# Mutations in a minibinder against a SarA/SarZ/Rot-like regulator

The target is the transcriptional regulator SarA/SarZ/Rot-like helix-turn-helix domain-containing protein from Mammaliicoccus sciuri.

Target sequence: MEVILTYESKRDIILQKIFESTNLKRTDIIILYLLKTNVDSKITLKKIREILFYIPPAEISMSLTKLHKKNYLAKTRASYDERTLIIDNIDFEKISYSIDICDDIIKSQLSIN

Starting minibinder, 90 residues: QSLYDRLMKAQLPFIDRLIKEFTGQGLSEKEAVDEATKVFMKHMEFMKNVYNAVKGNMTAAEQEEVEDALDAVEDDIAQVLEEKAEAASQ

Co-folded model of the target and the binder:
Amino acid sequence: MEVILTYESKRDIILQKIFESTNLKRTDIIILYLLKTNVDSKITLKKIREILFYIPPAEISMSLTKLHKKNYLAKTRASYDERTLIIDNIDFEKISYSIDICDDIIKSQLSIN
Amino acid sequence: QSLYDRLMKAQLPFIDRLIKEFTGQGLSEKEAVDEATKVFMKHMEFMKNVYNAVKGNMTAAEQEEVEDALDAVEDDIAQVLEEKAEAASQ
């Protein structure tokens, strides 16, 4: 219970510190965690939206645009159907590095060793 | 209201009108969605060309907002069209 209350009191500070260190917002971080755990090297926007059903589609698409600009991933139209967006060339090393920074900030703010 | 929201509000009725126009010409729903997709993708190419012609009059922050909105709207409308095509095939 106290950990939950501590997180609630520090959520904005934690997200701000993560943004200052990584230039990543909350949805960016969630997508990077998803991509890190995905067993395939490719994933469609449709599949990402299905897994992240609790996030508005606009936020997912805007986040993918920003992650592409930051070189975490590539976006391509499928050769078999230009409507299908494929997330490819996922830089798992860059993702892991950013996630480790996020984890360190969270642990520091919540006083977890 | 964000630029993304304004663009989406314009594009959703536009693709619906395209589909209705093509079905009114006698195309099946699937064929109409396929043709509407081609028209929409050319429309997005045109919008990007217009943006590129005028972006020199914008700040870096304005350029980023427009680029992000155009990219995300294209992805999301393409996804809507994919879902419509899938539904029409069942």

Every structure and outcome here reflects a computed picture of the interface, and none comes from an experiment.

Round 1. D34→S changes the second helix of the starting design, which serves as the first reference. Binder D34 forms a salt bridge with target R83. The mutant comes out far behind in the prediction and is dropped. It can no longer be placed on the target with confidence, so there are no new contacts to read. Serine is shorter than aspartate and uncharged, which suggests that the charge pair with R83 helps anchor the binder.

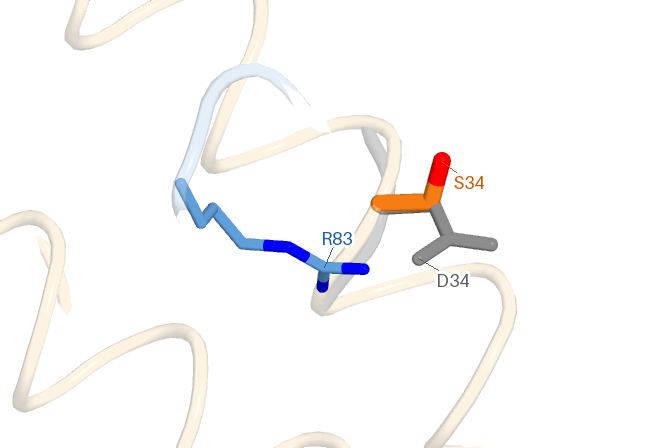
Binder D34→S beside target R83, with the old side chain in gray, the new one in orange and the target residue in blue. Dashes in these pictures mark polar contacts in a single prediction; only those that persist from model to model count as bonds in the text.

Round 2. A69→L enlarges a residue in the binder's third helix that only grazes target M62. In the prediction this design falls behind the reference. Leucine makes no more of M62 than alanine does. Elsewhere, binder E74 gains a salt bridge to target R77, but binder D71 loses its hydrogen bond to target T65 and its salt bridge to K75, and binder Q79 leaves target R49. The added bulk may shift the helix without providing useful packing.

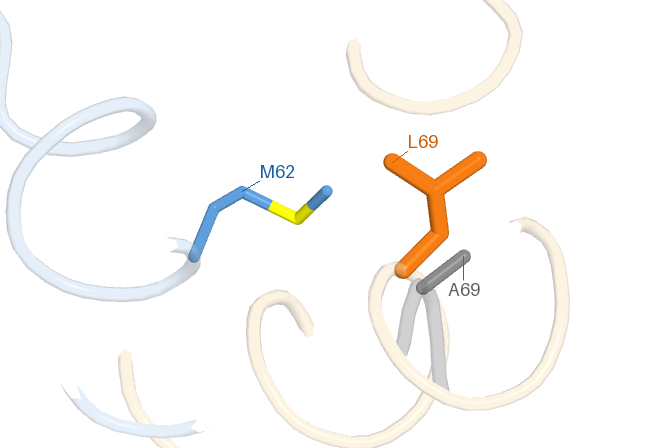
Binder A69→L, shown with target M62.

Round 3. Q79→E puts a negative charge on the third helix, where glutamine rests against target K46 and R49. The prediction places the mutant behind, and Q79 stays. Glutamate touches the same residues but forms a salt bridge with neither. It probably pays to shed water without earning a charge pair in return, despite its positive neighbors.

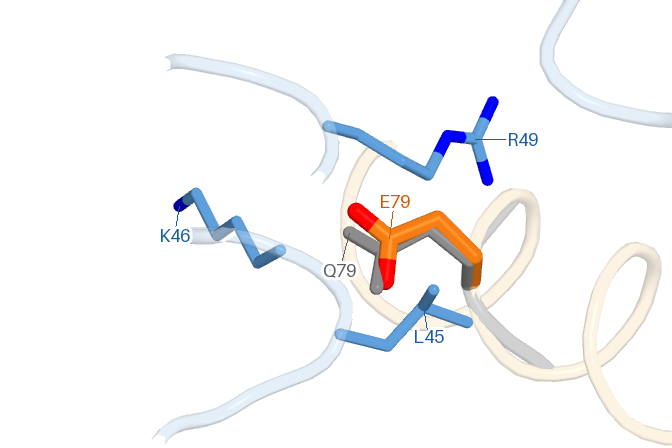
Binder Q79→E with target L45, K46 and R49.

Round 4. E64→R reverses the charge of a third-helix residue that has only marginal contact with target K66 and K69. The result is far behind the reference in the prediction. No reliable arrangement of the complex emerges. A likely cause is repulsion between the new arginine and the target's lysines, since charges act over a distance and can matter even where side chains hardly meet.

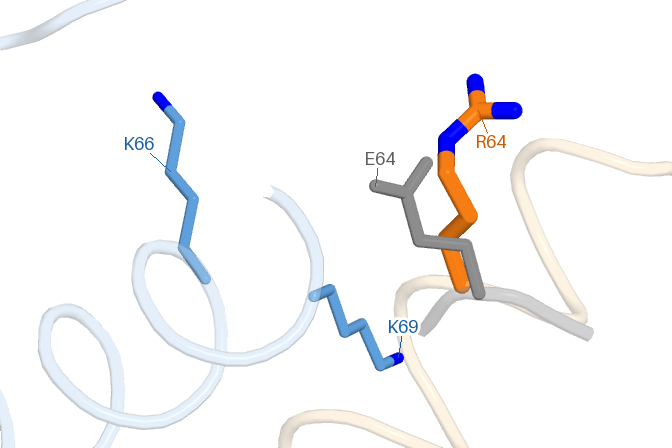
Binder E64→R near target K66 and K69.

Round 5. I15→V + Q79→L alters the first and third helices together. Binder I15 has no lasting contact with the target, while Q79 lies against target K46 and R49. The pair comes out ahead in the prediction and becomes the reference. V15 also stays off the target, whereas L79 keeps both contacts and adds target L45. Binder D68 loses its salt bridge to target K66. Leucine plausibly suits a patch made of L45 and the hydrocarbon stems of K46 and R49, although the gain cannot be assigned to either mutation alone.

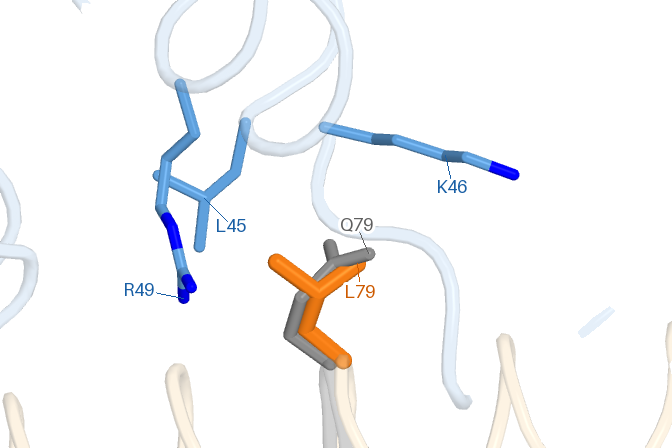
Binder Q79→L with target L45, K46 and R49.

Round 6. F14→Q replaces an aromatic residue in the first helix that makes no consistent target contact. The prediction has the mutant about level with the reference, which keeps F14. Glutamine does not engage the target either. Binder D71 loses its hydrogen bond to target T65 and its salt bridge to K75, so the loss of those same links may not be enough to explain round 2.

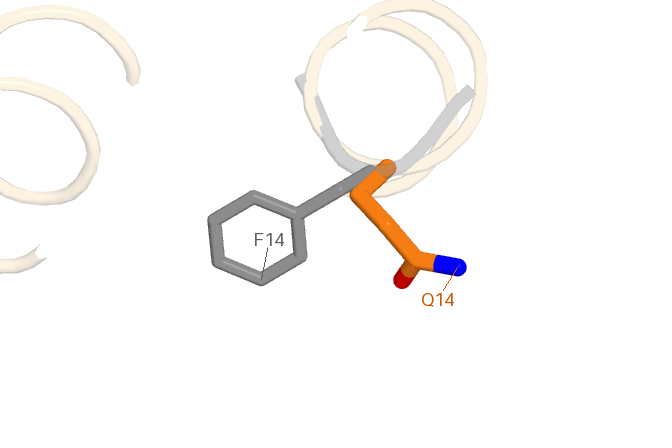
Binder F14→Q, with no target residue close enough to draw.

Round 7. M41→F introduces a ring on the second helix, where methionine leans on target E82. This mutant moves ahead in the prediction and is carried forward as the reference. F41 retains target E82 and also reaches R77. Binder E74 gains a salt bridge to that same arginine, and binder D68 recovers its bridge to target K66. The broad, rigid ring likely gives the target's long side chains a better surface to lie against, and may steady R77 for charge pairing.

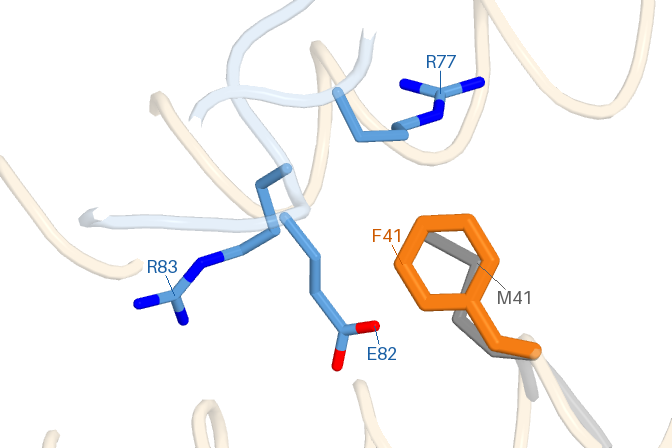
Binder M41→F among target R77, E82 and R83.

Round 8. L79→E substitutes an acid for the leucine that contacts target L45, K46 and R49. It comes out behind in the prediction, so leucine remains. E79 still meets K46 and R49 but loses L45. The salt bridges from binder D68 to target K66 and from binder D76 to target R49 also disappear. Together with round 3, this suggests that the site rewards nonpolar packing more than a complementary charge.

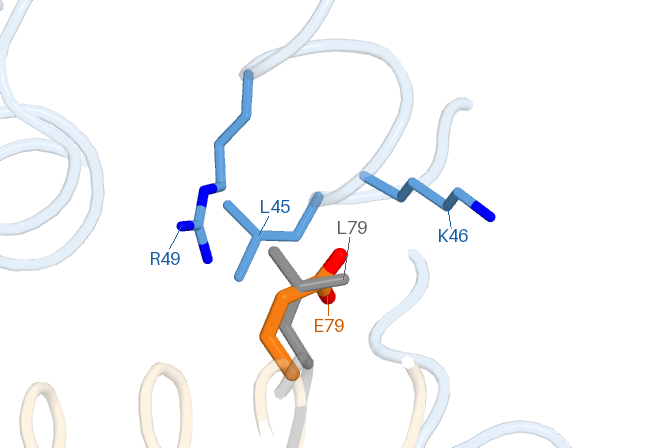
Binder L79→E beside target L45, K46 and R49.

Round 9. E45→K reverses a charge on the binder's second helix, at a residue with no regular partner on the target. Mutant and reference are roughly even in the prediction, and the mutation is not kept. Lysine finds no partner either. Set against round 4, this suggests that the effect of a charge reversal depends on how close it lies to the target's own charges.

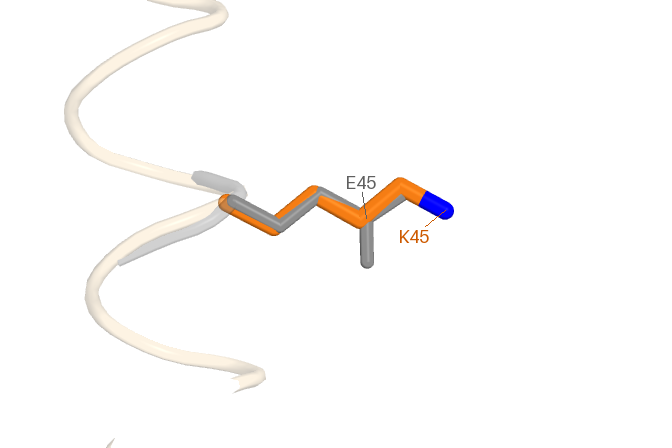
Binder E45→K, with no target residue within drawing range.

Round 10. D71→M + L79→M places two methionines on the third helix. Binder D71 touches and hydrogen-bonds to target T65 and forms a salt bridge with K75, while binder L79 sits against target L45, K46 and R49. The double mutant trails the reference in the prediction. M79 preserves the leucine's contacts, but M71 keeps only the packing against T65. Binder D68 also loses its contacts with target M62, T65 and K66. The weakened network around positions 68 and 71 is a plausible cause, but neither mutation is tested alone, and round 6 tolerates losing the polar links of D71.

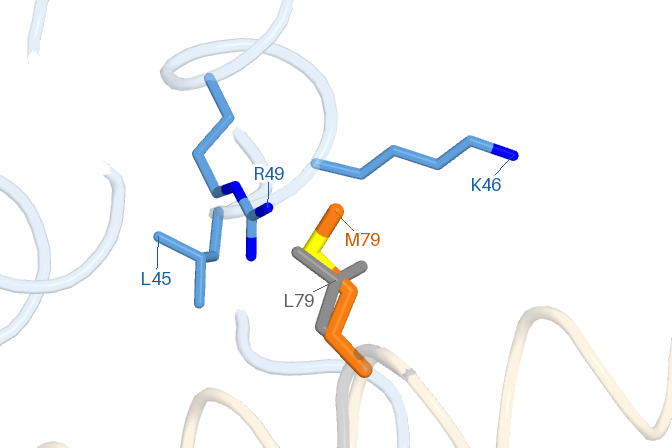
Binder L79→M with target L45, K46 and R49.

Round 11. D75→W puts a large aromatic residue in the middle of the third helix. Binder D75 forms salt bridges with target K75 and R77 and touches L85. The prediction puts the tryptophan design behind, and it is set aside. W75 lies against target R77 and L85, but the aspartate's bridges are gone, as is the one from binder E74 to R77. A ring apparently cannot replace a compact acid at this positively charged spot.

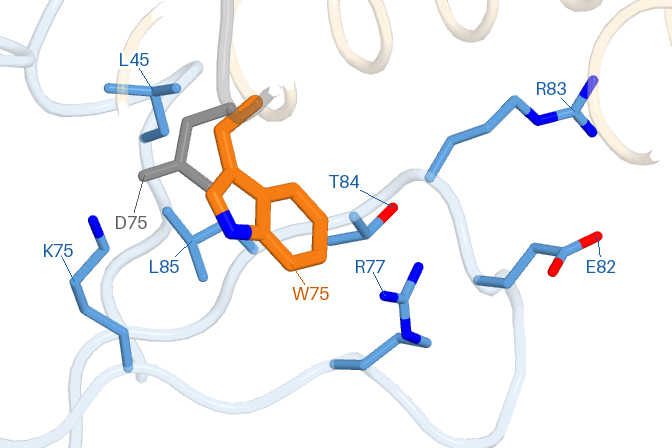
Binder D75→W with nearby target residues, including K75, R77 and L85.

Round 12. F41→G removes the second-helix side chain that rests on target R77 and E82. The mutant lands behind the reference in the prediction. Glycine holds no stable target contact, and the salt bridges gained in round 7, binder D68 to target K66 and binder E74 to target R77, are lost. This supports a packing role for the ring, though glycine may also make the helix less stable.

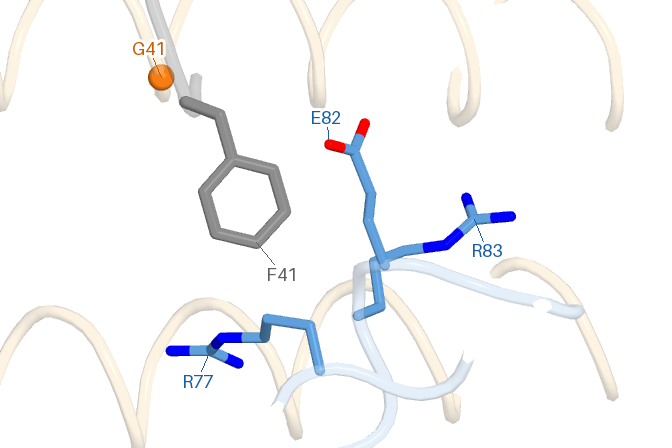
Binder F41→G, shown with target R77, E82 and R83.

Round 13. L79→F exchanges the leucine against target L45, K46 and R49 for a larger, aromatic side chain. Neither design clearly leads in the prediction, so the reference keeps L79. Phenylalanine contacts the same target residues. The patch seems to accept either nonpolar shape, with no evident benefit from the extra size.

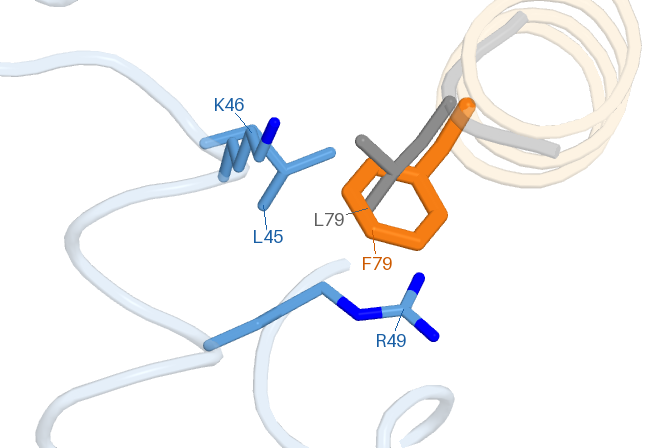
Binder L79→F beside target L45, K46 and R49.

Round 14. D76→V replaces a third-helix acid that forms a salt bridge with target R49 and a hydrogen bond with S61. The valine design comes out ahead in the prediction and takes over as the reference. V76 gives up those polar links and settles against target P57 and A58. Binder Y4 now reaches target M62, binder F41 adds target R83, and binder E64 pairs with target K69, while binder D68 loses target M62, T65 and K66. A small hydrophobic side chain probably matches the proline and alanine surface better, and the scattered changes suggest that the binder adjusts its seating.

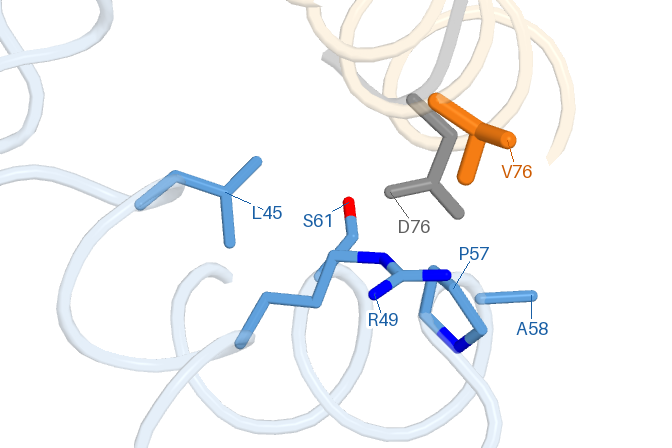
Binder D76→V with target L45, R49, P57, A58 and S61.

Round 15. N57→S shortens a polar residue in the binder's second helix that has no persistent target contact. The prediction is essentially unchanged, and N57 is retained. Serine likewise stays clear of the target, which probably explains why this conservative swap matters so little.

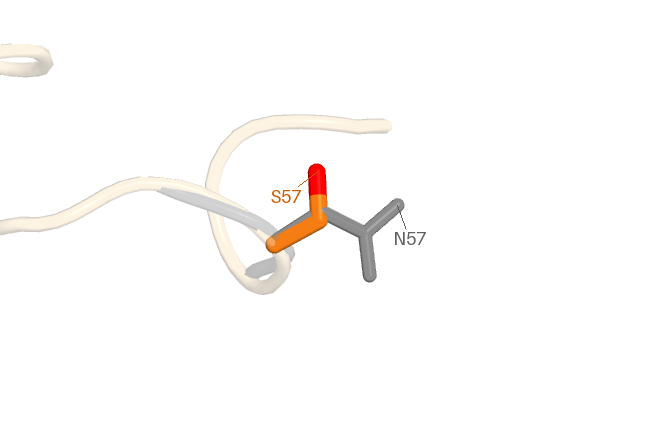
Binder N57→S, with no target residue near enough to show.

Round 16. L79→E is made with V76 now in place, again replacing the leucine that meets target L45, K46 and R49. The mutant comes out behind in the prediction. E79 does form a salt bridge with R49 here, but loses L45 and K46. Binder E64 switches from target K69 to K66 as binder E67 takes up K69. Binder D75 loses its bridge to target K75, and binder V76 leaves target A58. Even a formed charge pair seems insufficient to repay the lost packing.

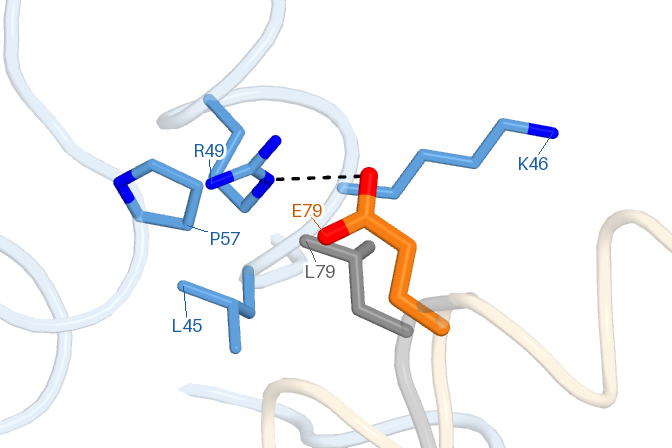
Binder L79→E with target L45, K46, R49 and P57.

The best design is the reference from round 14, carrying I15→V + M41→F + D76→V + Q79→L. It comes out far ahead of the starting design in the prediction, and its interface is modelled with confidence.

Final sequence: QSLYDRLMKAQLPFVDRLIKEFTGQGLSEKEAVDEATKVFFKHMEFMKNVYNAVKGNMTAAEQEEVEDALDAVEDVIALVLEEKAEAASQ

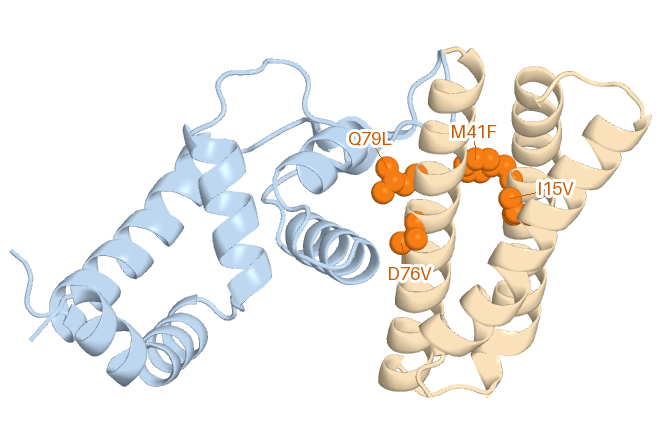
The whole final complex, with the target in pale blue, the binder in pale orange and the side chains that differ from the start as orange spheres.

Against this target, the predictions favor a binder whose second and third helices combine well-placed acids with nonpolar packing. The best-supported acids are binder D34, paired with target R83, and binder D75, paired with target K75 and R77. Binder E64 faces target K69, where glutamate fares far better than arginine. The final model also links binder D68 to target K69, binder D71 to target T65 and K75, binder E83 to target R49 and binder E86 to target K46, though none of these binder residues is mutated on its own.

For packing, the predictions favor an aromatic ring at binder position 41 against target R77, E82 and R83, and a small hydrophobic residue at position 76 against target P57 and A58. At position 79, leucine and phenylalanine serve about equally against target L45, K46 and R49. Single mutations at binder positions 14, 45 and 57, which lack stable target contacts, make little difference.

The predictions disfavor removing the acids at binder positions 34 and 75, placing a positive charge at 64, enlarging 69 to leucine or stripping the side chain from 41. They also disfavor glutamate at 79 in every background tried. A lysine or arginine on this target does not always call for an acid: at some sites the modelled interface uses its charged tip, and at others it appears to do better with a nonpolar side chain laid alongside it.